The target is a bacterial DUF309 domain-containing protein.

Target sequence: MEHPEPPRYTDRPFPAYRFLPFQDDPERPHPRNDPAGHSYQEKDEHLPPFVADAWRECGPYLYGVDLFNYGYWWEAHEAFEAVWMVAGQKATRQGRFLQGLIQLAAAQLKRVMGAQRGAEFLTGAGCEKLSEVDGVYLGIDVAALVGDAKLCFAEDCGEFPSIELRF

Starting minibinder: SNLKEIIKALEILMEIVDELYEDFMEIIREEAKNGGDSDEGKKLKEAVKEVYFEVMEVLEQMLEEADKKLEQQQ

Computed backbone of the complex, before any changes:
Amino acid sequence: MEHPEPPRYTDRPFPAYRFLPFQDDPERPHPRNDPAGHSYQEKDEHLPPFVADAWRECGPYLYGVDLFNYGYWWEAHEAFEAVWMVAGQKATRQGRFLQGLIQLAAAQLKRVMGAQRGAEFLTGAGCEKLSEVDGVYLGIDVAALVGDAKLCFAEDCGEFPSIELRF
Amino acid sequence: SNLKEIIKALEILMEIVDELYEDFMEIIREEAKNGGDSDEGKKLKEAVKEVYFEVMEVLEQMLEEADKKLEQQQ
Repeated sequence: MEHPEPPRYTDRPFPAYRFLPFQDDPERPHPRNDPAGHSYQEKDEHLPPFVADAWRECGPYLYGVDLFNYGYWWEAHEAFEAVWMVAGQKATRQGRFLQGLIQLAAAQLKRVMGAQRGAEFLTGAGCEKLSEVDGVYLGIDVAALVGDAKLCFAEDCGEFPSIELRF
Repeated sequence: SNLKEIIKALEILMEIVDELYEDFMEIIREEAKNGGDSDEGKKLKEAVKEVYFEVMEVLEQMLEEADKKLEQQQ
């Protein structure tokens, strides 16, 4: 059964592969250690402070959404984490919300690795942080995403949550 | 039972490890703001992330073993 492809919000190309940590797969080495990896010899880039009301203009945030929706969950957590580092982290609403997104990405990663208890923990923790806000935040219908994440986890049907941005 | 208490303790440990990760990342961010070496900051972030994932993997394995033992008592 095929599902429609989610929309893209950026035109940035995807990484060469979807990385899974701790798999020791020679075809998918850690991206920092392989010349074809997206983080090979990458220097730490300084992002400008994340401004919540200007989320539509934050390329790294939009790319994180694209990565999340296309199953690049390691890479999605990296993208959201980069934004989180300049969003005020746990001291701000947008920082805690971004941490929730990071945790949902990591939860899907754990699900595909067969680590159900880790996936359960991260789904719960992520949804708790996302649910600190109501309605639409950073373009995300929070109730819809939280419901989707919990349903996909609980049904164990091989489906994964997706993020739809409302501009 | 002892297994249910062990499971709860492991879940609490996962919460603590997750909070420590957030705290370490905030410390690294503050050091970068104060003129820290960006290459050293990146390496430290990667090391902290590796430790986080390794510890979480161990806790996940212990939880799965505890679940299996609890299921066998039924």

Every structure and binding outcome here comes from prediction, and none from measurement.

The first variant puts leucine in place of the binder's Glu22, which rests against the target's Gln99 and forms a salt bridge with its Lys129. The predicted effect on affinity is detrimental. Leucine keeps the Gln99 contact and reaches Trp84, while the binder's Glu19 pairs with the target's Lys90. These gains apparently fail to repay the lost charge pair, and the starting design remains the incumbent.

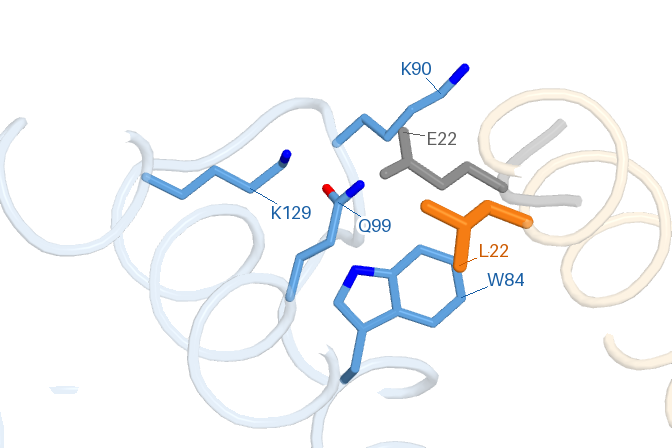
Leucine in place of Glu22, with the old side chain gray, the new one orange, and target residues Trp84, Lys90, Gln99 and Lys129 blue. Each close-up shows one of several predicted models, with close polar atoms joined by dashes; the text follows the consensus of the predictions, so the two can differ.

Next comes histidine in place of Phe53, a binder ring lying against the target's Phe22 and Trp74. Modelled binding holds about steady, and the incumbent stays. Histidine touches the same aromatic partners, which suggests that a smaller, more polar ring can serve. Elsewhere, gains and losses seem to cancel: the binder's Glu60, for instance, gives up the target's Lys110 and meets Ala115.

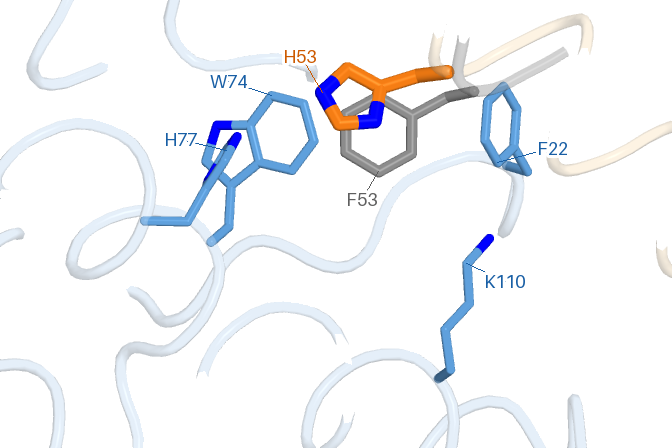
Histidine in place of Phe53, with target Phe22, Trp74, His77 and Lys110.

The binder's Asp67, near the end of its second helix, forms a salt bridge with the target's Arg117. With isoleucine in its place, predicted binding deteriorates relative to the incumbent. The binder can no longer be placed reliably, so its new contacts are unknown. A hydrocarbon side chain cannot answer arginine's charge, which is the likely cost.

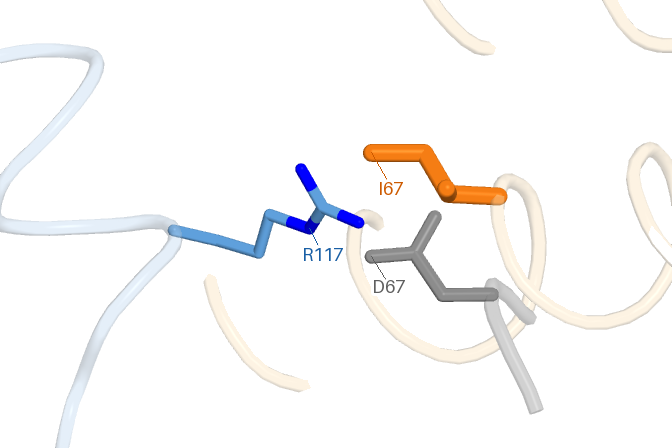
Isoleucine in place of Asp67, with target Arg117.

One variant combines aspartate in place of Glu11, tyrosine in place of Glu15, aspartate in place of Glu26 and glutamine in place of Glu64. On the target, these glutamates respectively pair with Arg117, lie against Phe121, graze Gln89 and Lys90, and hydrogen-bond to the Gln116 backbone. The edits are expected to weaken the complex greatly. No dependable binding geometry emerges. Shortening the acid that reaches Arg117 could contribute, but no edit can be singled out.

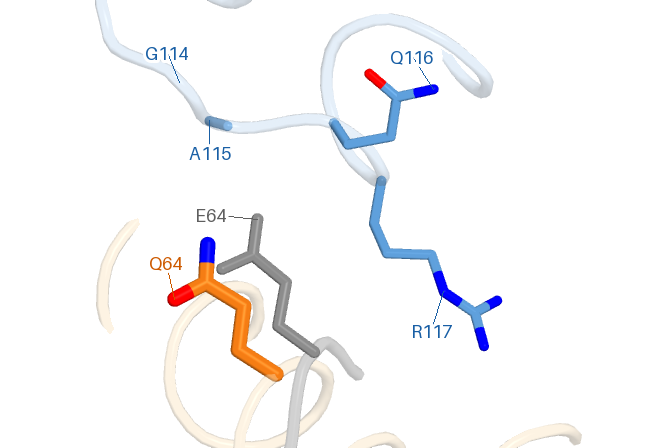
Glutamine in place of Glu64, with target Gly114, Ala115, Gln116 and Arg117.

Lysine in place of Asp39 comes together with glutamine in place of Leu63. Asp39 has no lasting partner, whereas Leu63 leans on the target's Arg117. The computed effect on affinity is strongly detrimental, and the binder's position becomes uncertain. Glutamine may be a poorer cushion for the hydrocarbon part of arginine, though the charge reversal at position 39 could matter too.

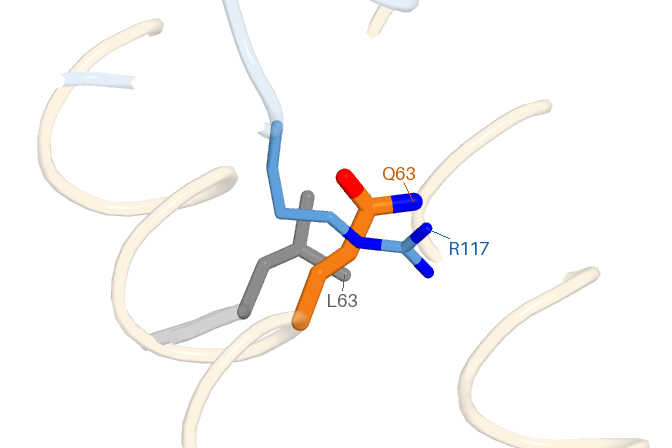
Glutamine in place of Leu63, with target Arg117.

Glycine in place of Glu54 removes a binder side chain that touches the target's Phe22. Predicted binding stays roughly level with the incumbent, which is retained. Glycine only brushes the ring, so the original contact probably contributes little.

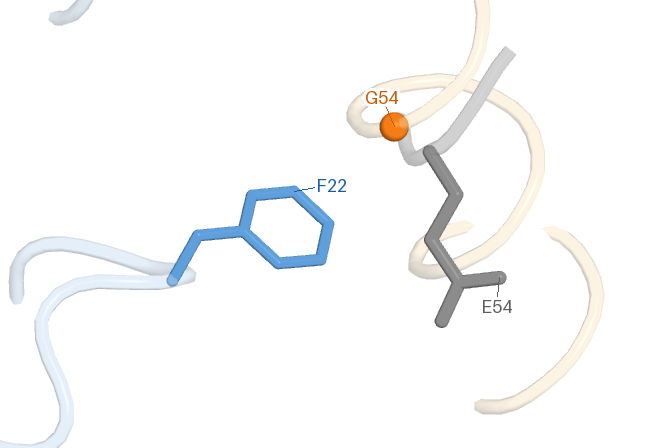
Glycine in place of Glu54, with target Phe22.

The next variant has tyrosine in place of Asp23 and leucine in place of Glu60. Asp23 pairs with the target's Lys90, and Glu60 pairs with its Lys110 while lying against Gly118. Relative to the incumbent, modelled binding deteriorates sharply, leaving no trustworthy arrangement to inspect. Each edit takes an acid away from a target lysine, a plausible cause, although their shares cannot be separated.

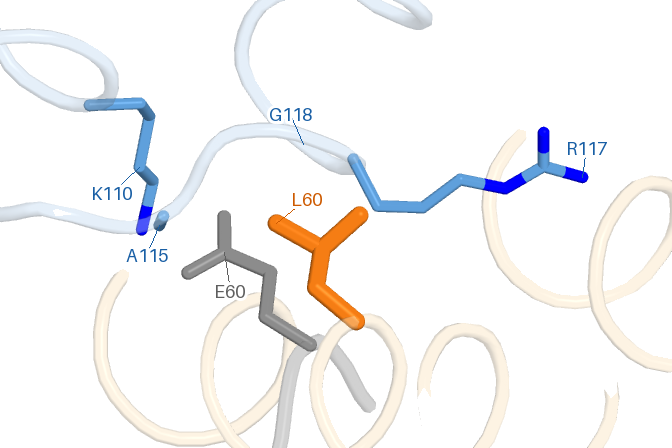
Leucine in place of Glu60, with target Lys110, Ala115, Arg117 and Gly118.

Tyrosine in place of Met14 and tryptophan in place of Glu15 alter binder residues that flank the target's Phe121. With them come glutamine in place of Glu50 and threonine in place of Glu60, whose acids pair with the target's Arg32 and Lys110. A much weaker complex is expected, and the prediction settles on no convincing placement. Crowding around Phe121 and the removal of negative charge are both possible explanations.

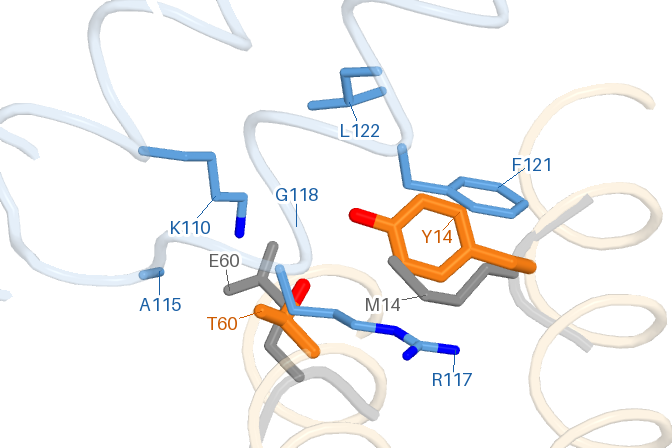
Threonine in place of Glu60 and tyrosine in place of Met14, with target Lys110, Arg117, Gly118, Phe121 and Leu122.

Histidine in place of Tyr21 changes a binder residue that hydrogen-bonds to the target's Glu81. The effect on predicted affinity is unfavorable. Histidine scarcely reaches Glu81, probably because it is too short to stand in for the tyrosine. New links from the binder's Asp18 to Lys129 and from its Glu26 to Gln89 do not compensate.

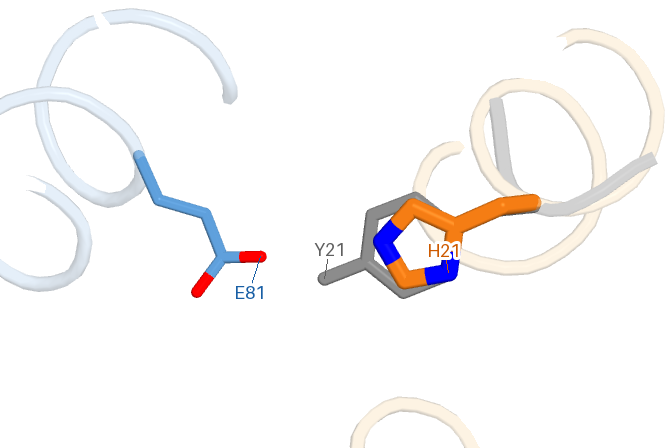
Histidine in place of Tyr21, with target Glu81.

Another variant carries glutamine in place of Glu15, arginine in place of Glu22, glutamate in place of Lys42 and tyrosine in place of Glu64. The original residues meet, in turn, the target's Phe121, its Gln99 and Lys129, its Glu42 and Asp44, and its Gln116 backbone. Computed binding falls far below that of the incumbent. Without a credible model of the complex the cause is open, but both charge reversals could bring like charges together, near Lys129 and near Asp44.

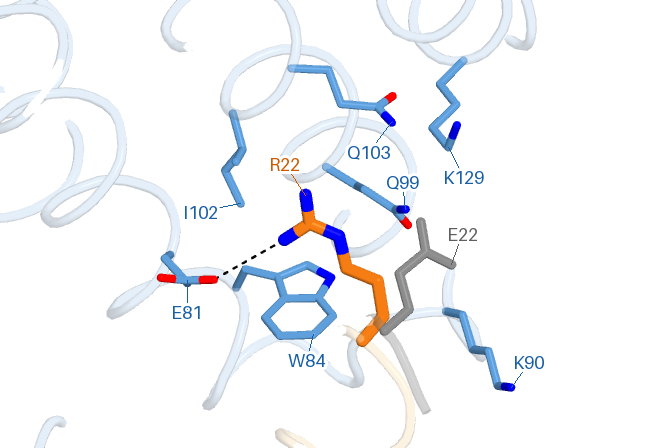
Arginine in place of Glu22, with target residues including Trp84, Lys90, Gln99 and Lys129.

Asparagine in place of Tyr21 is paired with glutamine in place of Glu26, changing the partner of the target's Glu81 and a residue at the fringe of its Gln89 and Lys90. Relative to the incumbent, binding is predicted to decline. Gln26 stays just as marginal, while Asn21 finds no consistent partner. As with histidine, a shorter side chain at position 21 is the likelier culprit, though this variant does not isolate it.

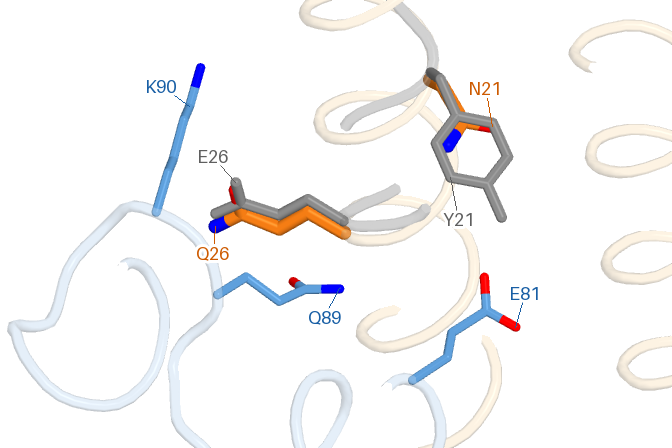
Glutamine in place of Glu26 and asparagine in place of Tyr21, with target Glu81, Gln89 and Lys90.

Tryptophan in place of Phe53 enlarges the binder ring that sits against the target's Phe22 and Trp74. The edit is expected to strengthen the complex, and this variant becomes the incumbent. The indole keeps those partners and extends to Pro21, His77, Ala106, Leu109 and Lys110, while the binder's Glu60 gains hydrogen bonds to the backbone of Gln116 and Gly118. Tryptophan probably fills a largely nonpolar hollow that phenylalanine and histidine only partly occupy.

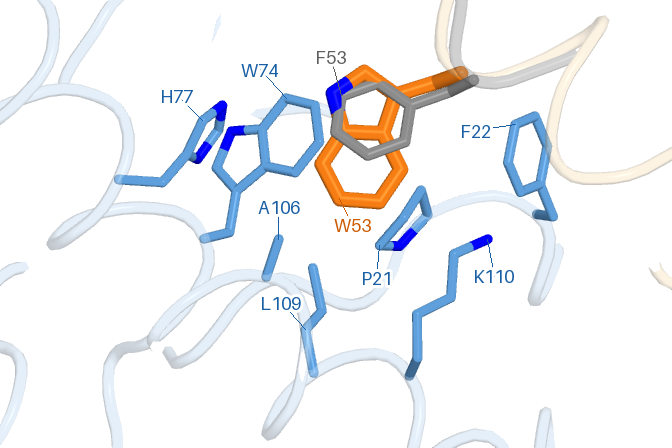
Tryptophan in place of Phe53, with target Pro21, Phe22, Trp74, His77, Ala106, Leu109 and Lys110.

On this background come alanine in place of Arg29 and arginine in place of Lys42. Arg29 touches the target's Met85 and hydrogen-bonds to its backbone; Lys42 bonds to the backbone of the target's Glu42 and lies against Asp44. The predicted effect on affinity is beneficial, and both edits are carried forward. Ala29 still touches Met85, and Arg42 forms a salt bridge with Asp44 as the binder's Lys45 relinquishes its own. The binder's Ile28 and Ser38 also gain contacts, with Met85 and Asp44 respectively. Arginine's broad charged group may suit this acidic loop, but the credit belongs to the pair.

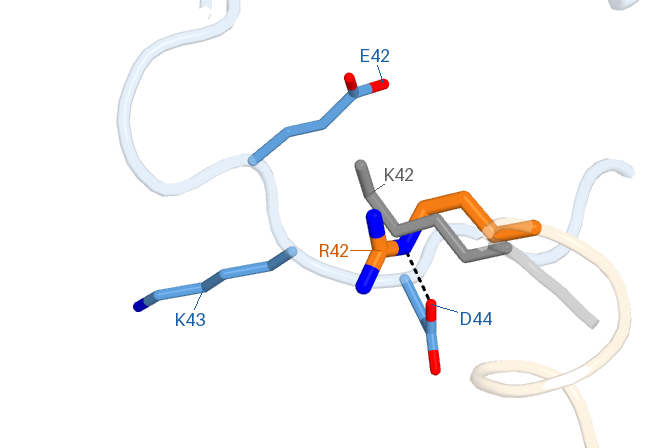
Arginine in place of Lys42, with target Glu42, Lys43 and Asp44.

The binder's Ser38 now hydrogen-bonds to the target's Asp44 and His46. With leucine in its place, modelled binding is about unchanged, and the incumbent keeps its serine. Leucine lies against the same residues, so added surface contact seemingly offsets the lost hydrogen bonds.

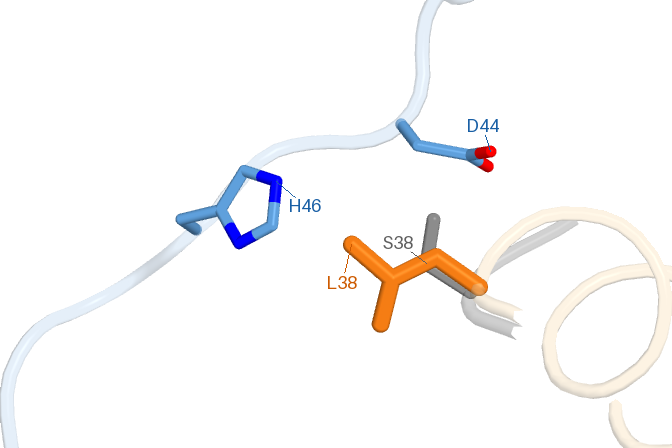
Leucine in place of Ser38, with target Asp44 and His46.

Leucine in place of Ser38 returns alongside isoleucine in place of Glu22, glutamate in place of Asp39 and phenylalanine in place of Lys49. Ser38 and Glu22 have the partners already described, Asp39 bonds through backbone to the target's Asp44 despite their like charges, and Lys49 lies on the target's Trp74 while pairing with Glu78 and Glu81. Relative to the incumbent, predicted binding improves, and all these edits are kept.

Phe49 settles against the target's Phe22 and Trp74, Leu38 spans Asp44, Glu45 and His46, Glu39 largely withdraws from Asp44, and Ile22 keeps Gln99. The binder's Glu26 engages Trp84 and the Lys90 backbone, while its Tyr21 loses the hydrogen bond to Glu81. Aromatic packing and relief of repulsion may explain the gain. Since leucine alone at position 22 was unfavorable, isoleucine may be tolerated there rather than helpful.

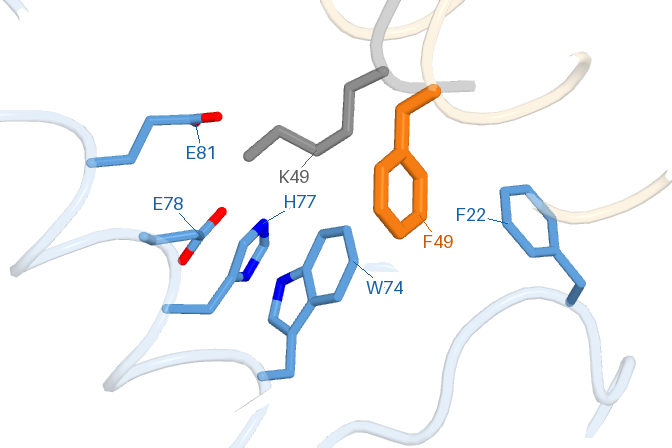
Phenylalanine in place of Lys49, with target Phe22, Trp74, His77, Glu78 and Glu81.

Valine in place of Leu38 is combined with phenylalanine in place of Lys45. Leu38 covers the target's loop from Asp44 to His46, and Lys45 now forms a salt bridge with the target's Glu81. The pair is expected to weaken the complex severely. Valine reaches only His46, while Phe45 lies against Glu81, Trp84 and Met85, and the binder's Glu46 ends up near the similarly charged Glu78. Covering Glu81 with a ring while removing its countercharge is a likely penalty, though the smaller valine may share the blame.

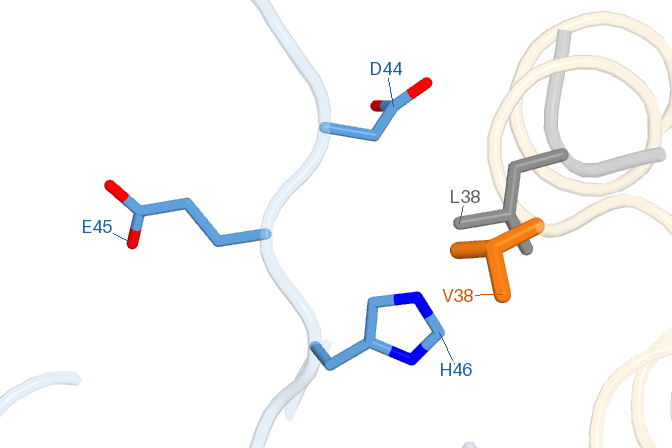
Valine in place of Leu38, with target Asp44, Glu45 and His46.

The best design overall therefore carries Ile22, Ala29, Leu38, Glu39, Arg42, Phe49 and Trp53. It has a confidently modelled interface and is predicted to bind far better than the start.

Final minibinder: SNLKEIIKALEILMEIVDELYIDFMEIIAEEAKNGGDLEEGRKLKEAVFEVYWEVMEVLEQMLEEADKKLEQQQ

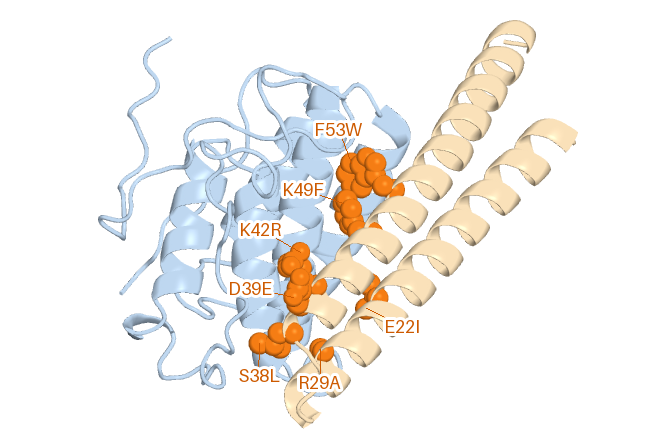
The whole final complex, with the target pale blue, the binder pale orange and the side chains that differ from the start as orange spheres.

The predictions favor aromatic packing beside the target's Phe22 and Trp74. Tryptophan at binder position 53, reaching toward Pro21 and Leu109, has the clearest individual support; phenylalanine at 49 is supported only as part of a group. The binder's Met14 and Met56 cover the target's Phe121, Met25 meets Trp84, and Leu63 cushions Arg117.

Around these contacts, the models favor matched charges: binder acids at 11 and 67 for Arg117, at 60 for Lys110, at 23 for Lys90 and at 46 for Arg32, with arginine at 42 for Asp44 and lysine at 45 for Glu81. Most of this evidence comes from combined edits or from contacts alone. Position 54 tolerates glycine, and 38 accepts serine or leucine. The predictions argue against shortening Tyr21, against reversing charges opposite charged target residues, and against trading a salt bridge for a nonpolar side chain without compensation elsewhere.